A lone tryptophan marked the binding site on the target, a HutD family protein from Burkholderiales, amid strands rich in hydrophobic and charged side chains. All structures and binding outcomes here were predicted by a computer model, and none was measured.

Target: MKLISFDDLVATPWKNGGGVTRELACWPAGAALDDFLWRISIAEVNRSGPFSVFPGVDRVITLLEGDGMQLSFADGERHALTTPLLPYRFCGERNVNAQLAGAAS

Starting binder: MKKLTEKELLRLAEAAIKEAEQAEKEGIKDSKFIDLFSTDPEIRKKQIKYAEEFYELLKSLREEIRKKGKKKTGYNGLVFILEFKKNQ

The 88-residue binder, the first incumbent, slotted its single strand between target strands, near target Trp38, with its helices and loops alongside. Every substitution was made in the binder.

## Mutant 1

Glu64 to Leu in helix 2, with Leu82 to Val in the strand, yielded a binder predicted to grip less firmly than the incumbent. Leu64 found no steady partner. Val82 kept the backbone hydrogen bond to target Val60 but lost target Ile40, perhaps for lack of reach.

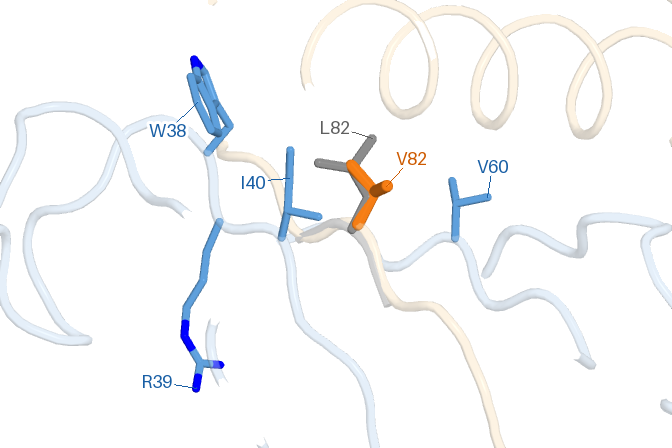
Leu82 to Val near target Ile40 and Val60, with the old side chain gray, the new one orange and target residues blue. In every panel, a dashed line is a polar contact in that particular model; the text goes by what most predictions agree on, which may be fewer bonds.

## Mutant 2

Introducing Phe80 to Tyr and Ile81 to Leu, both in the strand, gave looser predicted binding. Tyr80 still lay against target Ile40 and Leu64, hydrophobic neighbours that may not suit a hydroxyl. Leu81 kept target Ile61 but lost target Ala43.

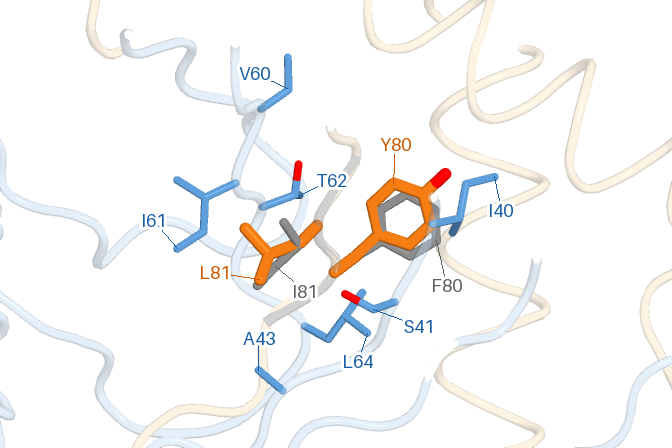
Phe80 to Tyr and Ile81 to Leu among target Ile40, Ala43, Ile61 and Leu64.

## Mutant 3

According to the model, Leu4 to Lys in the N-terminal loop, with Arg66 to Glu in helix 2, likely diminished binding greatly. Lys4 gave up hydrophobic contact with target Ile4 and Leu24. Glu66 replaced a salt bridge to target Glu65 with a pairing of like charges. Either could have been costly.

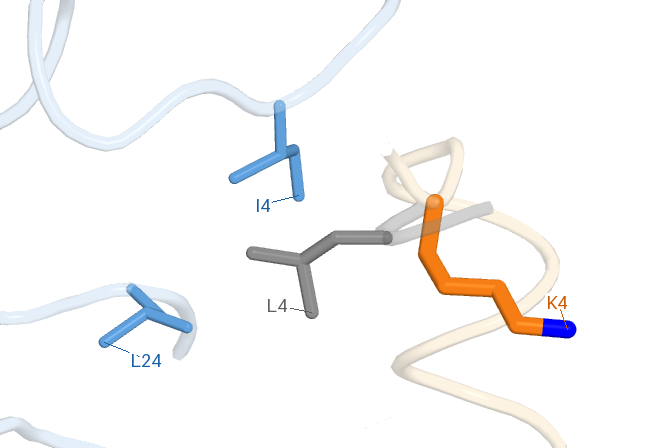
Leu4 to Lys beside target Ile4 and Leu24.

## Mutant 4

Predicted engagement waned with Ala20 to Leu in helix 1 and Lys72 to Leu in the loop before the strand. Leu20 reached target Arg89 and Leu72 met target Phe6, but these gains apparently did not repay the loss of Lys72's salt bridge to target Glu44.

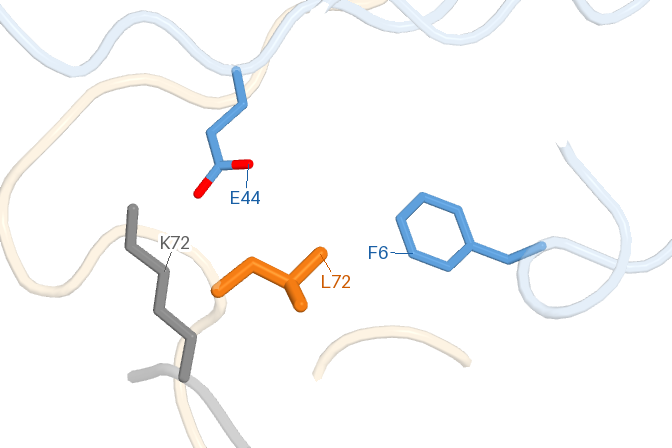
Lys72 to Leu near target Phe6 and Glu44, with the old binder laid onto the new pose.

## Mutant 5

Lys29 to Tyr in the loop after helix 1, with Phe54 to His in helix 2, produced a weaker modelled grip. Neither new residue held a steady contact. The backbone hydrogen bond from position 29 to target Arg89 disappeared, as did the ring packing on target Pro87, a job less suited to polar histidine.

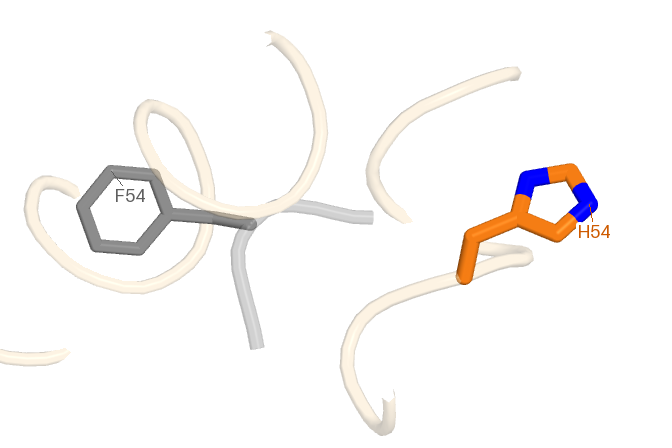
Phe54 to His, with the old binder laid onto the new pose and no target residue close enough to draw.

## Mutant 6

With Asp30 to Glu in the loop after helix 1 and Phe84 to Arg in the strand, computed binding loosened. The longer Glu30 lost the salt bridge to target Arg94. Arg84 gained one to target Asp58, but may have been a poorer neighbour than phenylalanine for target Trp38.

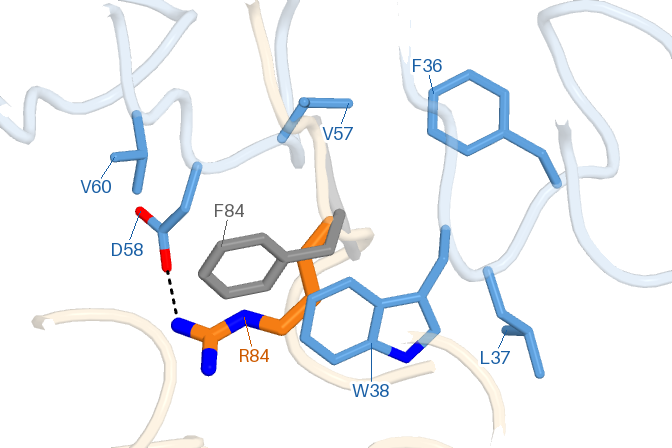
Phe84 to Arg near target Trp38 and Asp58.

## Mutant 7

The model indicated that Ser31 to Gly and Lys86 to Arg, in separate loops, likely enhanced binding. Gly31 lost serine's hydrogen bond to target Arg89 but kept the backbone pairing. Arg86 retained lysine's salt bridge to target Asp58, added another to target Glu93 and hydrogen-bonded to the backbone of target Val57. Its broad guanidinium group plausibly drove the gain, though it was not tested alone. This mutant became the incumbent.

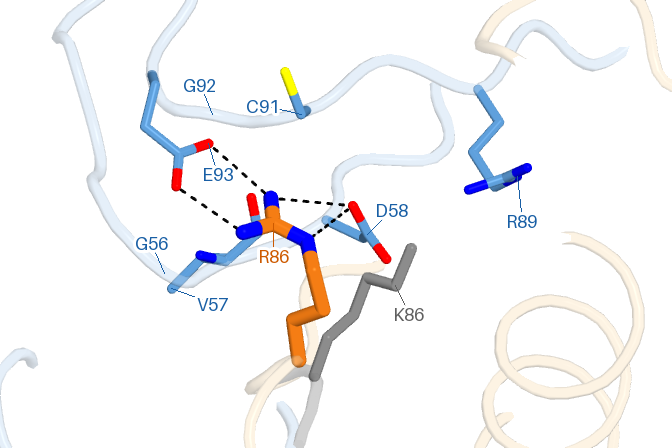
Lys86 to Arg among target Val57, Asp58 and Glu93.

## Mutant 8

Predicted engagement fell sharply with Leu9 to Ile in helix 1 and Ile81 to Val in the strand. Ile9 kept leucine's partners, target Ile4, Leu24 and Ile40, while Val81 lost target Ala43. These modest changes did not explain so large a drop.

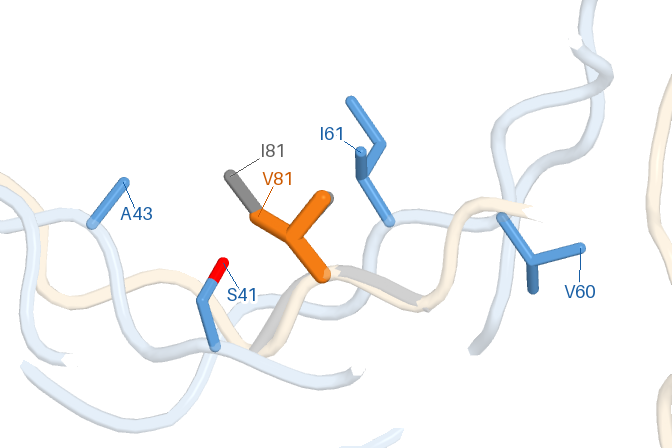
Ile81 to Val near target Ala43 and Ile61.

## Mutant 9

Lys32 to Ser in the loop after helix 1, with Ile81 to Val, yielded a binder expected to grip about as firmly as the incumbent. Ser32 only grazed target His79, where lysine had rested, and Val81 again lost target Ala43. Valine thus seemed tolerable, casting suspicion on Ile9 in the previous mutant, perhaps because β-branched residues suit helices less well. The incumbent stayed.

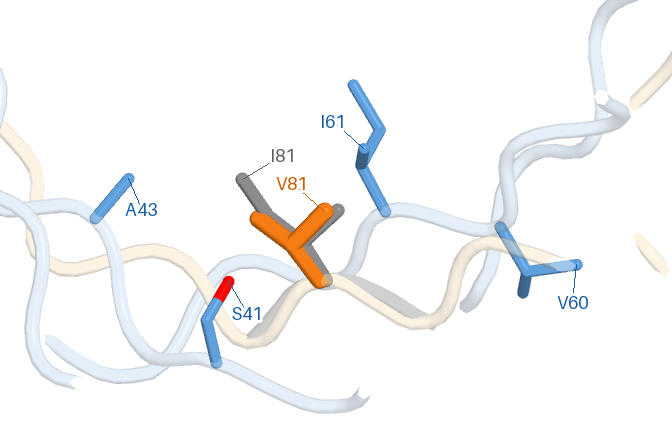
Ile81 to Val beside target Ser41, Ala43 and Ile61.

## Mutant 10

Introducing Leu61 to Asn in helix 2 and Lys71 to Glu in the following loop gave far looser predicted binding. The model could not place this mutant reliably, so its contacts were unknown. Leu61 had nestled against target Ile42 and Leu64, an unpromising spot for an amide, whereas Lys71 had only brushed target Asp7.

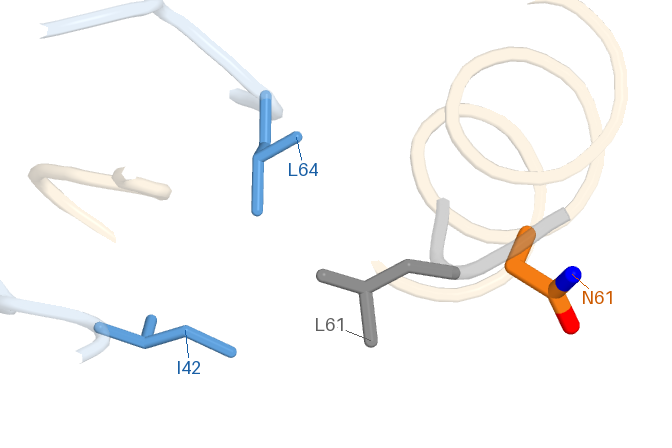
Leu61 to Asn near target Ile42 and Leu64, with the mutant laid onto the earlier design's pose.

## Mutant 11

By the model's account, Glu24 to Arg in helix 1, with Ile81 to Val, likely strengthened binding. Glu24 had lacked a steady partner, but Arg24 formed a salt bridge with target Asp58. Val81 still touched target Ile61 and had brought no evident gain earlier, so the charge reversal was the likelier cause. Both substitutions passed into the new incumbent.

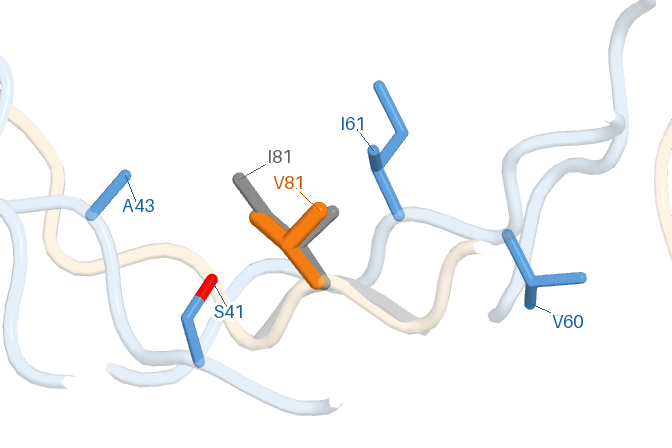
Ile81 to Val with target Ser41, Ala43, Val60 and Ile61.

## Mutant 12

Modelled engagement waned with Glu64 to Phe and Lys68 to Ser, both in helix 2. Both new residues touched target Phe6, but Glu64's hydrogen bonds to target Ser5 and the Phe6 backbone vanished. Binder Leu4 also lost its backbone pairing with target Ile4, suggesting that the bulky ring disturbed this edge.

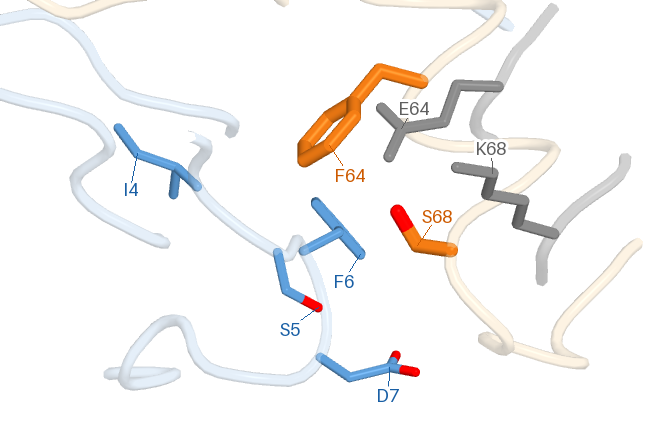
Glu64 to Phe and Lys68 to Ser beside target Ile4, Ser5, Phe6 and Asp7.

## Mutant 13

The loop substitutions Asp30 to Gly and Arg86 to Ala yielded a binder predicted to hold less firmly. Gly30 lost the salt bridge to target Arg94, and Ala86 kept only the backbone bond to target Gly56. Removing charge pairs at both sites probably explained the decline.

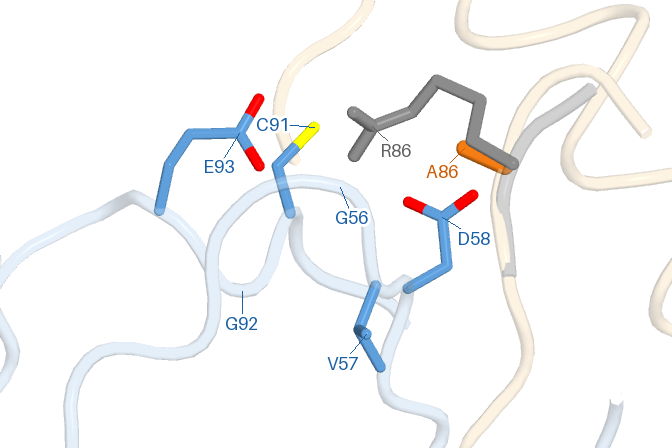
Arg86 to Ala near target Gly56, Asp58 and Glu93.

## Mutant 14

With Arg62 to Glu in helix 2 and Lys72 to Arg in the following loop, computed binding became much looser. Glu62 lost arginine's hydrogen bond to the backbone of target Leu64 and set a negative charge beside target Glu65, which also lost its salt bridge to binder Arg66. Arg72 abandoned target Glu44 for target Asp7, landing near positively charged target Arg22. Repulsion at either site may have contributed.

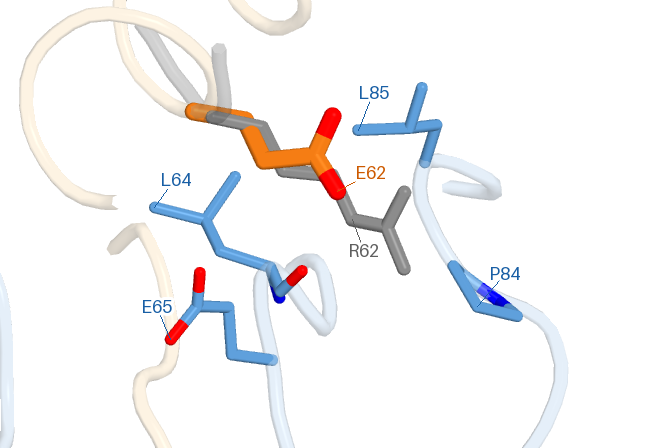
Arg62 to Glu among target Leu64, Glu65, Pro84 and Leu85.

## Mutant 15

The model suggested that Leu36 to Asp and Arg86 to Asn, both in loops, likely diminished binding. Leu36 had leaned on target Arg89, but Asp36 found no steady partner despite its complementary charge. Neutral Asn86 hydrogen-bonded to target Asp58 but could not replace arginine's salt bridges.

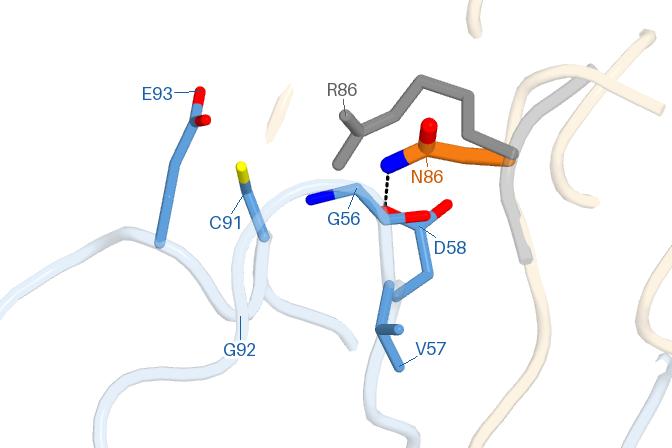
Arg86 to Asn beside target Gly56 and Asp58.

## Mutant 16

Predicted engagement dropped steeply with Ala23 to Leu in helix 1 and Arg86 to Gln after the strand. Leu23 scarcely reached the target. Gln86 hydrogen-bonded to target Asp58 and Glu93, suggesting that reaching these acids without a positive charge was insufficient. Contacts also slipped near the binder's N-terminus, which may have deepened the loss.

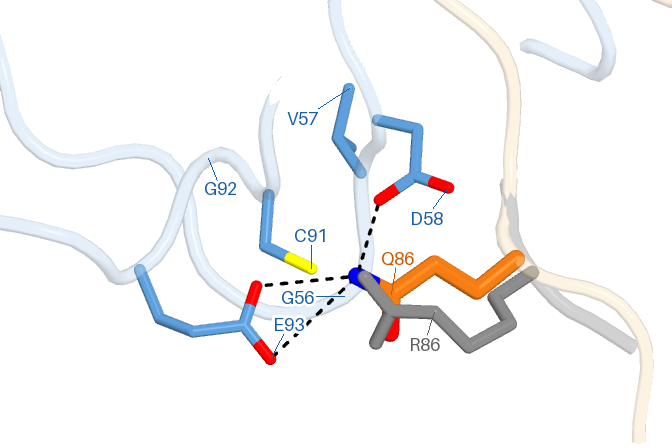
Arg86 to Gln near target Asp58 and Glu93.

## Mutant 17

Glu19 to Arg and Ala23 to Glu, both in helix 1, gave a weaker predicted grip. Both original residues had only skimmed target Arg89. Glu23 formed a salt bridge with it, while Arg19 found no partner and binder Leu36 lost contact with it. The contacts offered no clear explanation.

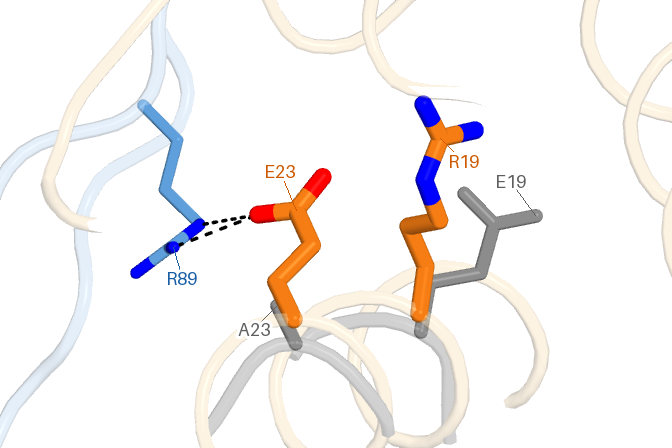
Glu19 to Arg and Ala23 to Glu near target Arg89.

## Mutant 18

Introducing Asp30 to Ser and Tyr75 to Phe, in separate loops, gave far looser modelled binding. Ser30 lost the salt bridge to target Arg94 and the hydrogen bond to the backbone of target Cys91. Phe75 still lay against target Glu44 and Glu65, but binder Lys72's salt bridge to that Glu44 disappeared. Either substitution could have been responsible.

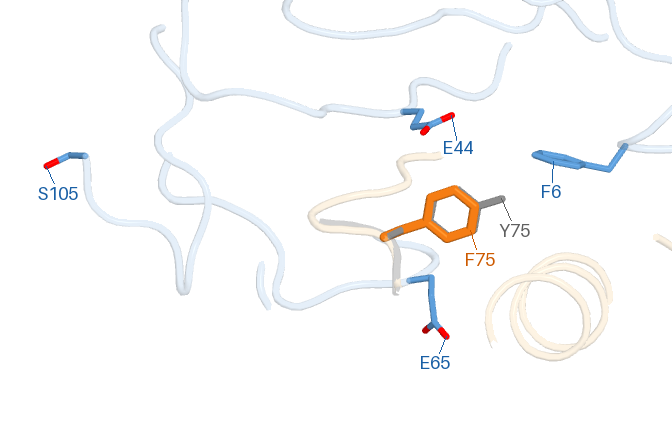
Tyr75 to Phe near target Glu44 and Glu65.

## What the target wants

The best design was mutant 11, carrying Glu24 to Arg, Ser31 to Gly, Ile81 to Val and Lys86 to Arg. It was predicted to bind far better than the start, with a confidently modelled interface.

Final binder: MKKLTEKELLRLAEAAIKEAEQARKEGIKDGKFIDLFSTDPEIRKKQIKYAEEFYELLKSLREEIRKKGKKKTGYNGLVFVLEFKRNQ

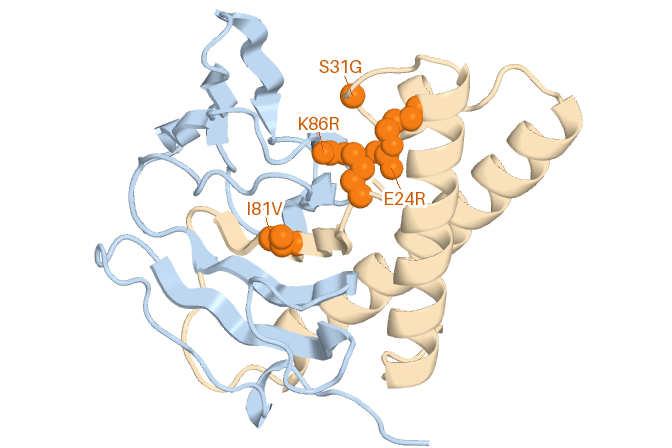
The final complex, with the target pale blue, the binder pale orange and side chains that differ from the start as orange spheres.

The predictions favored a binder strand, residues 77 to 85, paired through its backbone with target strands on both sides. Its Phe80, Leu82 and Phe84, together with binder Leu9 and Leu61, covered the target's hydrophobic surface from Trp38 to Leu64. Position 81 accepted the smaller valine.

Around this core, the predictions favored matched charges: binder Arg24 and Arg86 for target Asp58, with Arg86 also reaching target Glu93; binder Asp30 for target Arg94; binder Lys72 for target Glu44; and binder Arg62 and Arg66 near target Glu65.

Because substitutions came in pairs, individual blame remained uncertain. Still, the predictions argued against acids near target Glu65, neutral residues at binder position 86, replacing binder Asp30, hydrophobic residues in place of binder Glu64, and polar side chains at binder positions 4, 54 and 61.